# Reading an Interface Around a Tyrosine: A Minibinder Against Spermidine N(1)-Acetyltransferase

A single tyrosine, exposed on a loop, is the landmark of this site. Polar and nonpolar groups of the binder gather around it, so it offers a good place to learn how an interface is put together. The target is spermidine N(1)-acetyltransferase, an enzyme that transfers acetyl groups to polyamines. The binder is a minibinder of 65 residues. Structures and outcomes alike were computed by a structure prediction model; no binding was ever measured.

Target sequence: MLTLTGEKLYLRALEPEDLDFIYDIENDESIWEISATQTPYSRFLIKQYLENAHQDIYEAKQLRLVMVSNKKESIGLIDLFEFDPKNKRVGVGLLIAKNEFRHKGYGKEALEMVCKYAFKHLQVHQLFANIGEENEASIHLFESIGFQKIGVKKDWNYVNGAYKNELLYQKLS

Starting binder sequence: MRRRFSIFFYRRRDGNGRPFYQVVVRDETDDGREYAIDAIPASYLSEDRFRRLALPRAREFIRER

The predicted pose of the binder on its target:
Amino acid sequence: MLTLTGEKLYLRALEPEDLDFIYDIENDESIWEISATQTPYSRFLIKQYLENAHQDIYEAKQLRLVMVSNKKESIGLIDLFEFDPKNKRVGVGLLIAKNEFRHKGYGKEALEMVCKYAFKHLQVHQLFANIGEENEASIHLFESIGFQKIGVKKDWNYVNGAYKNELLYQKLS
Amino acid sequence: MRRRFSIFFYRRRDGNGRPFYQVVVRDETDDGREYAIDAIPASYLSEDRFRRLALPRAREFIRER
Repeated sequence: MLTLTGEKLYLRALEPEDLDFIYDIENDESIWEISATQTPYSRFLIKQYLENAHQDIYEAKQLRLVMVSNKKESIGLIDLFEFDPKNKRVGVGLLIAKNEFRHKGYGKEALEMVCKYAFKHLQVHQLFANIGEENEASIHLFESIGFQKIGVKKDWNYVNGAYKNELLYQKLS
Repeated sequence: MRRRFSIFFYRRRDGNGRPFYQVVVRDETDDGREYAIDAIPASYLSEDRFRRLALPRAREFIRER
């Protein structure tokens, strides 16, 4: 089981007992605008995913870890996605479960640990991140650990009748 | 009047631009009323696996009608 240990939190592999946590974080309307006209994400399908979460990152091209505080609270999720070992790159993203967990250094430490893991263990040359232009908290976070904006994807997302830009961020080894 | 249903699989984007898969049942005899049966972010399951897992649930929904 993969575990990365920091000062404020640790990152651990997904376990079947995480079902309720993932269901709640993925269906939190304050984070996602998937409410009245869209179906909530399925508890059944999340359960099927968790039962098969043992896949190697080289096969799955993805690795998702739970952020857990020293008080054993599940804070959020951090994932590596679109792992490309040929081109030595991987995407990174995170999701904090509640506002009360924000601005306490959890995101920064989790990102630092995952970047170190990706550079050292996965031997990638770079990480990238997709950040909504209006998400100032994420922009500041990623910049604080050395990510640099390298592009703007104009009108990338259509949300609530409006097009919104998405920024591409990059950190080279 | 005979009840007739259709099953549709979609790949859509949520409010944060994340792709997700969805299965919808449409009642072709009731003004095309649609029932969203299941959905999952695409980062959780492949499309093929989603369809394989979600199709029986859509069929069960129809059977109960």

The landmark is the target's Tyr41. In the starting design, the binder's Asp14 hydrogen-bonded to it, while the binder's Phe20, Ala39 and Pro41 packed against it. Nearby, the binder's Arg18 formed a salt bridge with the target's Glu26, and the binder's Tyr44 both packed on and hydrogen-bonded to that same glutamate. The binder's helix covered the target's Phe44, Leu45 and Gln48. Each mutant below was compared with the reference, meaning the best design so far.

## The first strand and its turn

The first mutant combined Arg13Phe, on strand 1 of the binder, with Asn16Leu, in the loop that follows. Bottom line on the pair: improved binding, by prediction. Arg13 had made only slight contact with the target's Asn157, and Phe13 touched Asn157 and Tyr158 just as lightly. Asn16 had grazed Ile31 and Asn157, whereas Leu16 packed on Ile31. A nonpolar side chain against isoleucine probably helped, but the two changes were not separated. Both were kept, and the reference now carried Phe13 and Leu16.

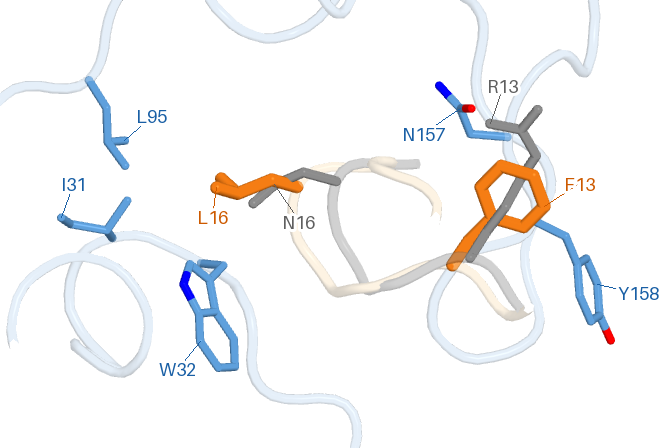
Arg13Phe and Asn16Leu near the target's Ile31, Trp32, Leu95, Asn157 and Tyr158 (old side chains gray, new ones orange, target residues blue). Here and below, any dashes link polar atoms that lie close in one sampled model; the text goes by what most predictions agree on, which may be fewer bonds.

The next mutant carried Asp14Asn alone, on strand 1. Predicted affinity for the target after Asp14Asn: reduced. Asp14 had hydrogen-bonded to the target's Tyr41; Asn14 made only passing contact with Gln38, Tyr41 and Tyr158. Leu16 also lost its packing on Ile31. Losing the hydrogen bond may be part of the reason, as may losing the negative charge. Asp14 stayed in the reference.

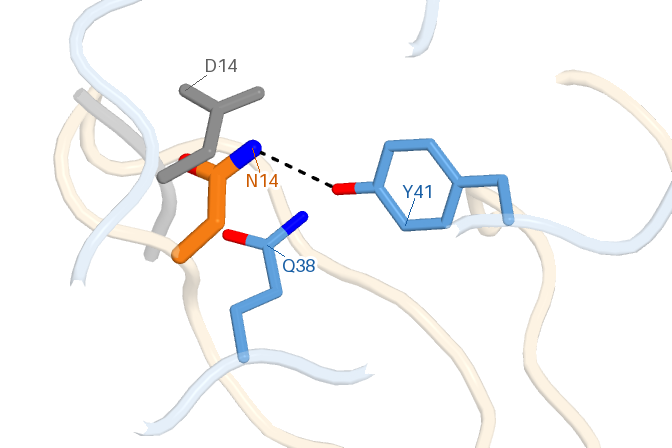
Asp14Asn beside the target's Gln38 and Tyr41.

## The central strands and the helix

Arg18Phe, on strand 2, was then tried with Pro41Phe, on strand 3. Probably, the pair left the binder holding the target far less tightly. In the reference, Arg18 formed a salt bridge with the target's Glu26 and Pro41 packed on Tyr41. The model could not place the mutant reliably, so its new contacts cannot be read. Phenylalanine has no charge with which to answer Glu26, a likely contributor, though the share of each substitution is unknown. Neither was adopted.

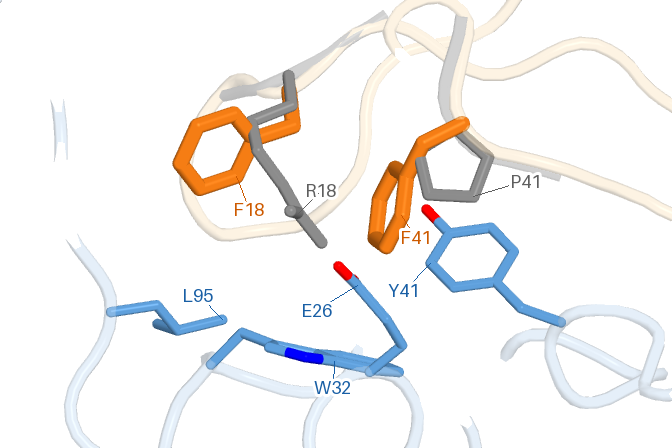
Arg18Phe and Pro41Phe, laid onto the earlier design's pose, with the target's Glu26, Trp32, Tyr41 and Leu95.

Another mutant joined Ile37His, on strand 3, to Leu53Ser, on the helix. In this variant, the modelled interaction with the target was weakened. Ile37 had made no steady contact, and His37 did little more than graze Thr39. Leu53 had packed on the target's Leu45 and Gln48; Ser53 kept only a hydrogen bond to Gln48. The smaller, polar serine probably gave up useful nonpolar contact with Leu45, although His37 may also have played a part. The reference was unchanged.

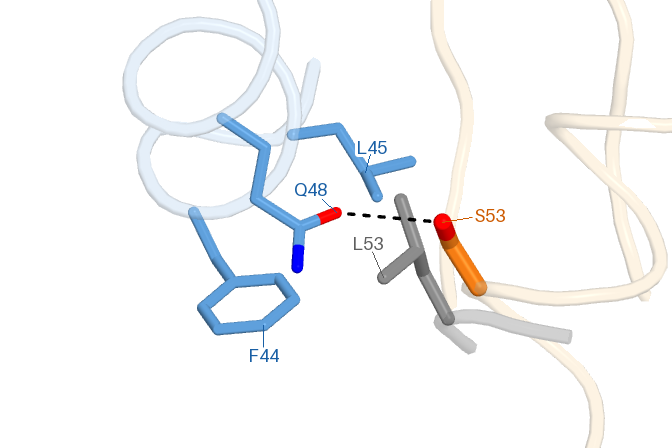
Leu53Ser on the binder's helix, with the target's Phe44, Leu45 and Gln48.

## The loop leading into the helix

Leu45His was a single substitution in the loop before the helix. Leu45His likely made the binder, relative to the reference, a tighter one. The binder's Leu45 had packed on the target's own Leu45 and on Tyr49. His45 packed on both, added Gln48, and its side chain hydrogen-bonded to the backbone of the target's Leu45. Histidine can pack and hydrogen-bond at once, which plausibly explains the gain, and here no second substitution clouds the credit. His45 joined Phe13 and Leu16 in the reference.

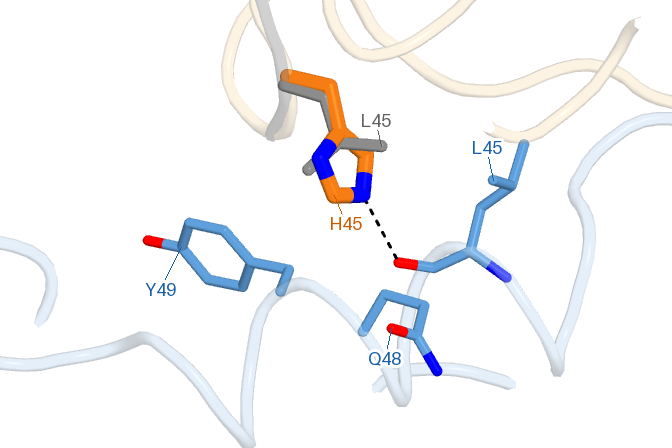
Leu45His facing the target's Leu45, Gln48 and Tyr49.

Asp14Asn returned, this time with Tyr44Phe in the same loop as His45. Bottom line on the double mutant: much poorer binding, by prediction. Asn14 kept the hydrogen bond to the target's Tyr41. Tyr44 had packed on Ile22, Glu26, Tyr49 and Arg64 and hydrogen-bonded to Glu26; Phe44 still packed on Ile22, Glu26 and Tyr49 and gained Ile46, but lost Arg64 and the hydrogen bond. The missing hydroxyl probably mattered at this polar spot, yet Asp14Asn shares the blame. The reference kept Asp14 and Tyr44.

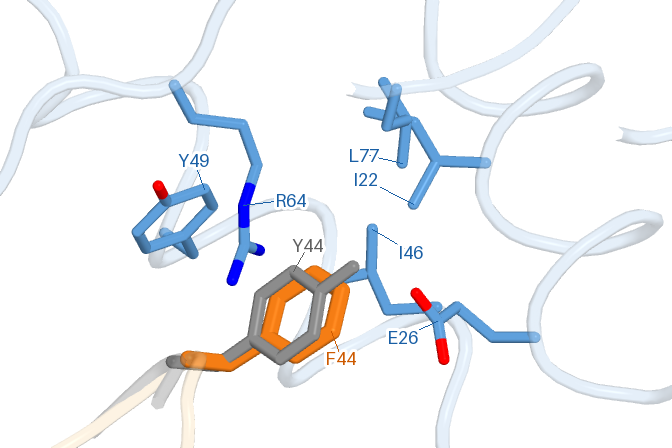
Tyr44Phe among the target's Ile22, Glu26, Ile46, Tyr49, Arg64 and Leu77.

Asp14Asn was next paired with Ala42Thr, in the loop after strand 3. Predicted affinity for the target after these substitutions: reduced. Asn14 again hydrogen-bonded to the target's Tyr41, and residue 42 had no steady contact either before or after. The listed contacts therefore do not explain the loss. The change of charge at position 14 is one possible cause. Neither substitution was carried forward.

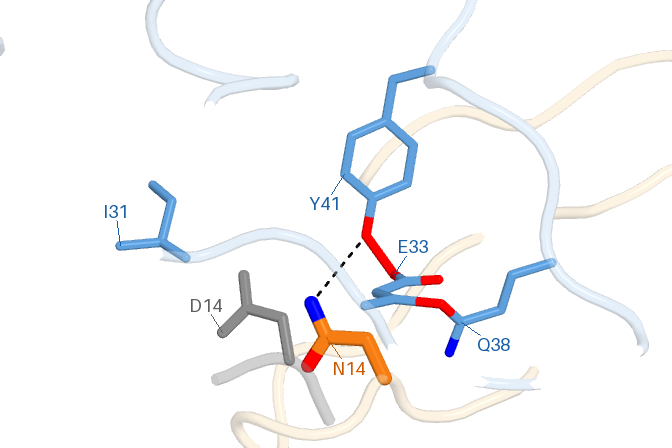
Asp14Asn with the target's Ile31, Glu33, Gln38 and Tyr41.

## Packing on Tyr41 and Leu45

One mutant combined Ala39Gly, on strand 3, with Phe50Thr, on the helix. Probably, this left the binder holding the target much less tightly. Ala39 had packed on the target's Tyr41 and shared a backbone-to-backbone hydrogen bond with Ser42, while Phe50 had packed on Leu45. No dependable placement of the mutant emerged. Both substitutions removed nonpolar bulk, which likely hurt, but their effects cannot be told apart. Ala39 and Phe50 remained.

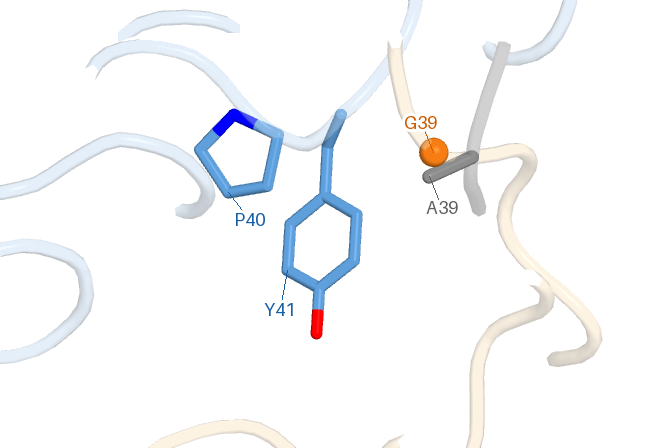
Ala39Gly, laid onto the earlier design's pose, beside the target's Pro40 and Tyr41.

Phe13His, on strand 1, was tested together with Leu53Phe, on the helix. In this variant, the interaction with the target was weakened, according to the model. Phe13 had packed on the target's Asn157; His13 made only light contact with Gln38, Asn157 and Tyr158. Phe53 packed on Phe44, Leu45 and Gln48, just as Leu53 had. Leu16 lost its hold on Ile31. The more polar histidine may have suited position 13 less well, but the bulkier Phe53 cannot be cleared. The reference stood as before.

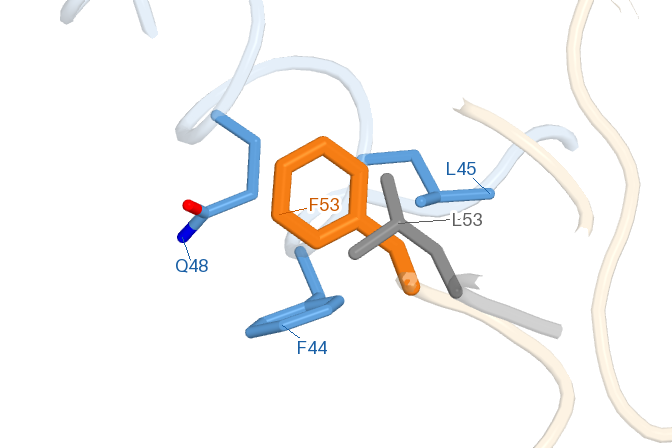
Leu53Phe against the target's Phe44, Leu45 and Gln48.

Phe20Leu, on strand 2, was combined with Tyr44Asn, in the loop before the helix. The pair likely made the binder, relative to the reference, a far looser one. Phe20 had packed on the target's Tyr41; Tyr44 had spanned Ile22, Glu26, Tyr49 and Arg64, with its hydrogen bond to Glu26. The mutant had no trustworthy predicted pose. Two aromatic rings were lost at once, a probable cause that cannot be assigned to either position. Both aromatics were retained.

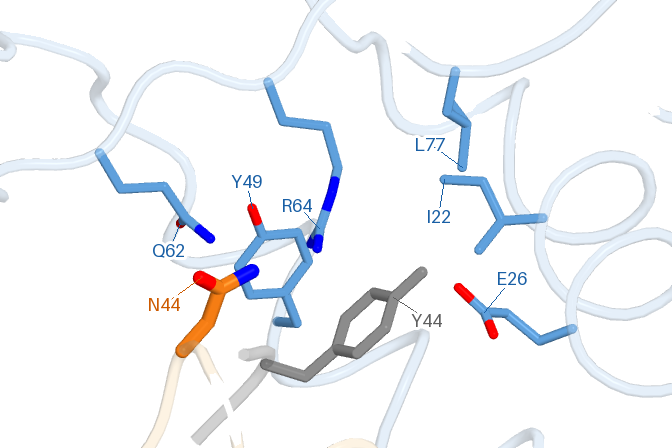
Tyr44Asn, laid onto the earlier design's pose, with the target's Ile22, Glu26, Tyr49, Gln62, Arg64 and Leu77.

## Charge and shape on the strands

Arg18Gly, on strand 2, came with Pro41Val, on strand 3. Bottom line on the two: much poorer binding, by prediction. The reference used Arg18 for its salt bridge with the target's Glu26 and Pro41 for packing on Tyr41. Once more the model settled on no reliable arrangement. Glycine offers no charge to pair with Glu26, a likely part of the problem; the effect of valine alone is unknown. Arg18 and Pro41 were left in place.

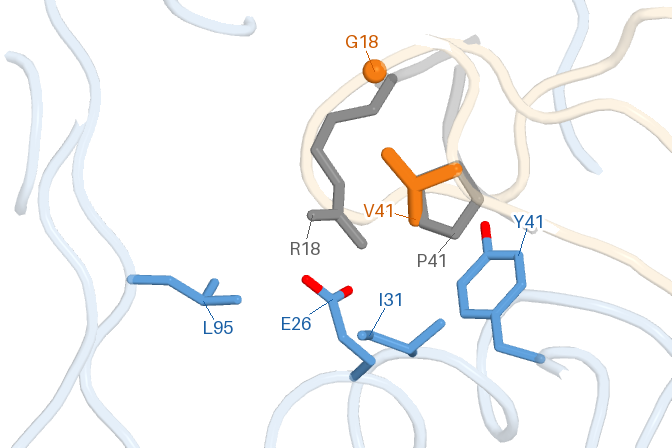
Arg18Gly and Pro41Val, laid onto the earlier design's pose, with the target's Glu26, Ile31, Tyr41 and Leu95.

Asp14Asn was then examined alone in the reference that carried His45. Predicted affinity for the target after Asp14Asn: greatly reduced. The hydrogen bond from Asp14 to the target's Tyr41 disappeared, leaving Asn14 in slight contact with Tyr41 and Val159. The binder's Arg18 also ended up close to the target's Arg64, a pairing of like charges. That repulsion, along with the missing acidic group, may have contributed. Asp14 was kept.

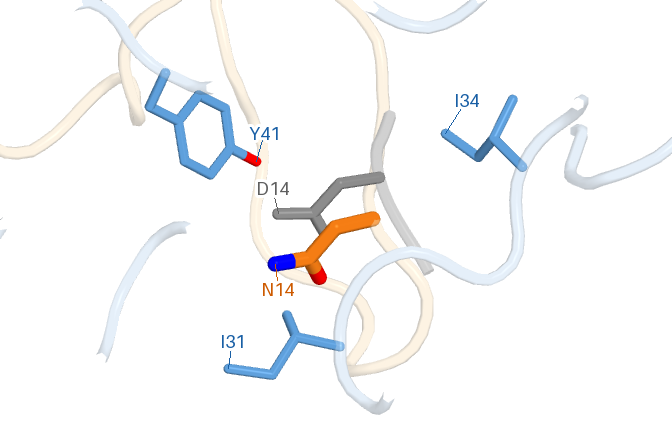
Asp14Asn near the target's Ile31, Ile34 and Tyr41.

## Strand 3 and the face of the helix

A further mutant paired Ala36Gly, on strand 3, with Ala54Thr, on the helix. Probably, the two left the binder holding the target more tightly. Neither alanine had made steady contact. Gly36 lightly touched the target's Thr39, and Thr54 packed on Leu45. Elsewhere, the binder's Asp38 packed on Ser42 and Ala39 on Thr39. The added packing is a plausible reason, but no variant separated the substitutions. Both entered the reference, alongside Phe13, Leu16 and His45.

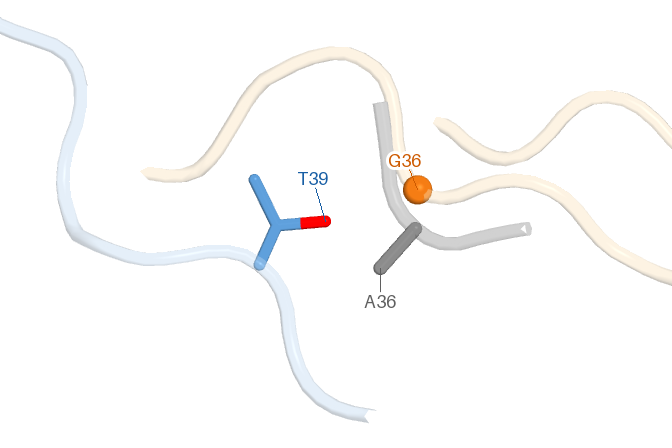
Ala36Gly beside the target's Thr39.

Leu53Pro was made alone, on the helix. In the Leu53Pro variant, the modelled interaction with the target was severely weakened. Leu53 had packed on the target's Leu45 and Gln48. With proline there, the model gave no reliable pose. Proline tends to disrupt helices, so the substitution probably disturbed the helix as well as removing leucine's contacts. Leu53 was retained.

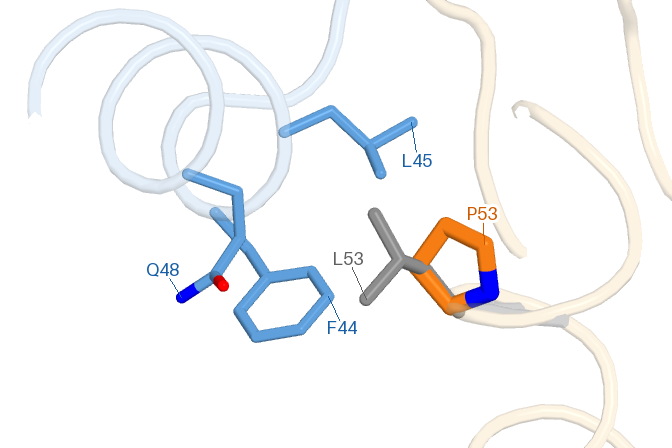
Leu53Pro, laid onto the earlier design's pose, with the target's Phe44, Leu45 and Gln48.

Ile37Thr and Pro41Trp, both on strand 3, were tried together. They likely made the binder, relative to the reference, a far looser one. Ile37 had only brushed the target's Thr39, and Thr37 had no steady contact. Trp41 still packed on Tyr41 and added Glu26, but Asp14 lost its hydrogen bond to Tyr41. The much larger tryptophan may have disturbed its surroundings, though the pair leaves this unproven. The reference kept Ile37 and Pro41.

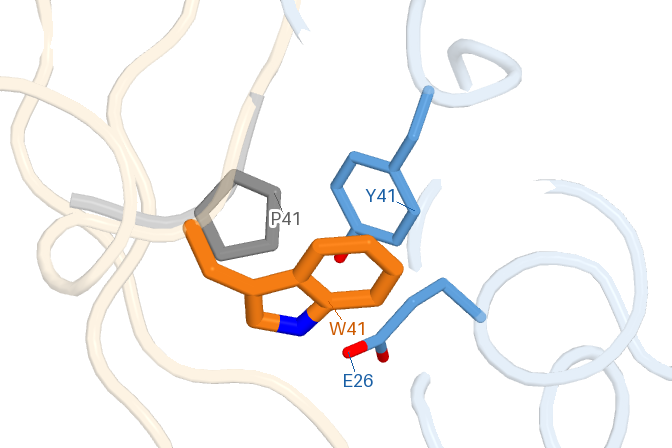
Pro41Trp with the target's Glu26 and Tyr41.

## The strand edges

Asp14Phe, on strand 1, was joined to Ala39Tyr, on strand 3. Bottom line on this pair: much poorer binding, by prediction. Phe14 packed on the target's Trp32 and Ile34, but the hydrogen bond to Tyr41 was gone. Tyr39 still packed on Thr39 and Tyr41, and its side chain hydrogen-bonded to the backbone of Thr39; the former backbone pairing with Ser42 was lost, as was Asp38's packing on Ser42. New aromatic contacts apparently did not make up for the lost polar ones. Neither substitution was kept.

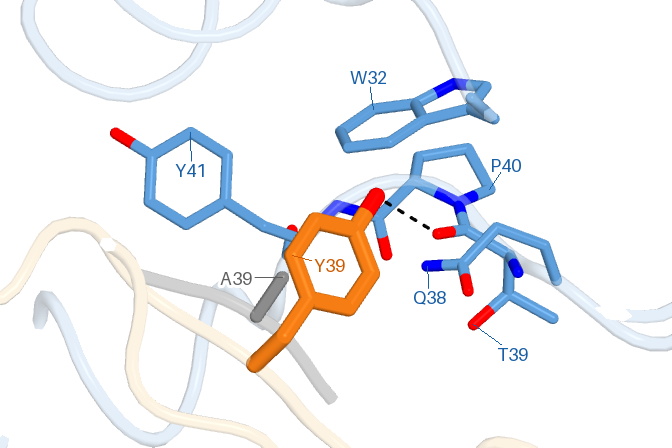
Ala39Tyr among the target's Trp32, Gln38, Thr39, Pro40 and Tyr41.

Asp14Asn was also combined with Gly36Ala, which restored the original alanine on strand 3. Predicted affinity for the target after the two: greatly reduced. Asn14 held its hydrogen bond to the target's Tyr41, and Ala36 touched Thr39 as lightly as Gly36 had. Only Asp38's packing on Ser42 was lost. These contacts seem too small a change to explain so large a drop; the lost charge at position 14 may contribute. Asp14 and Gly36 stayed.

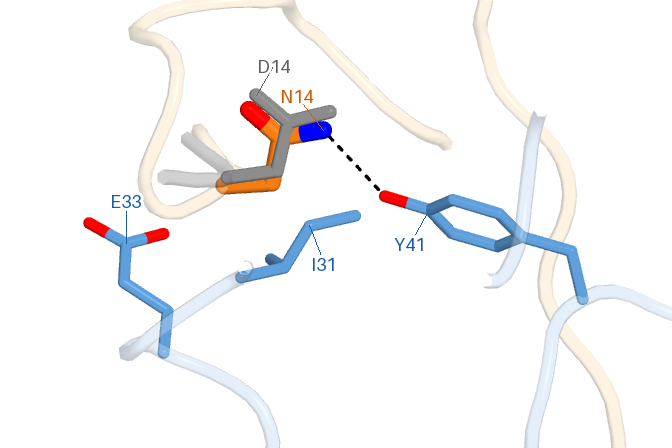
Asp14Asn with the target's Ile31, Glu33 and Tyr41.

Phe13Ser, on strand 1, was paired with Gly17Lys, on strand 2. Probably, this left the binder holding the target far less tightly. Phe13 had packed on the target's Asn157, but Ser13 only skimmed Asn157 and Tyr158. Gly17's light contacts with Asn157 and Glu166 vanished with Lys17. Tyr44 gained packing on Ile46 and a hydrogen bond to Arg64, evidently without compensating. Loss of the large aromatic at position 13 is a likely factor, but lysine's share is unknown. The reference was not altered.

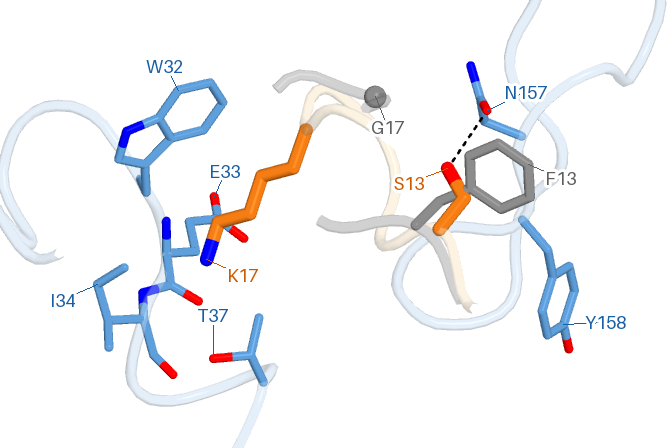
Phe13Ser and Gly17Lys near the target's Trp32, Glu33, Ile34, Thr37, Asn157 and Tyr158.

## The final design

The best design overall carried Arg13Phe, Asn16Leu, Ala36Gly, Leu45His and Ala54Thr, and was predicted to bind far better than the start.

Final binder sequence: MRRRFSIFFYRRFDGLGRPFYQVVVRDETDDGREYGIDAIPASYHSEDRFRRLTLPRAREFIRER

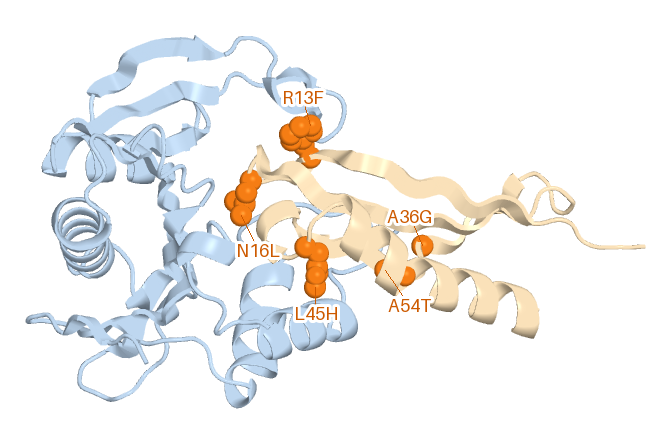
The whole final complex, target pale blue and binder pale orange, with the side chains that differ from the start as orange spheres.

## What this target wants from a binder

Around the target's Tyr41, the predictions favor an acidic residue at binder position 14. Asparagine was worse every time, alone or in company, even when its hydrogen bond to Tyr41 survived. They also favor the packing supplied by Phe20, Ala39 and Pro41, although every replacement there was tested with a partner, so the individual effects remain uncertain.

At the target's Glu26, the favored partners are a positive charge at position 18 and a tyrosine at 44, which offers both a ring and a hydroxyl. The evidence here also comes only from paired substitutions.

Along the target's helix, around Leu45, the predictions favor histidine at 45, a result isolated by a single substitution. Leucine looks best at 53: proline alone was severely damaging, while serine and phenylalanine fared worse in pairs. Phe50 appears useful, and Thr54 came in with Gly36, so their credit is shared.

Near the target's Ile31 and Asn157, nonpolar side chains at 16 and 13 are favored, again as a pair. What to avoid, on this evidence, is neutralizing position 14, placing proline in the helix, or trading established polar contacts for sheer bulk.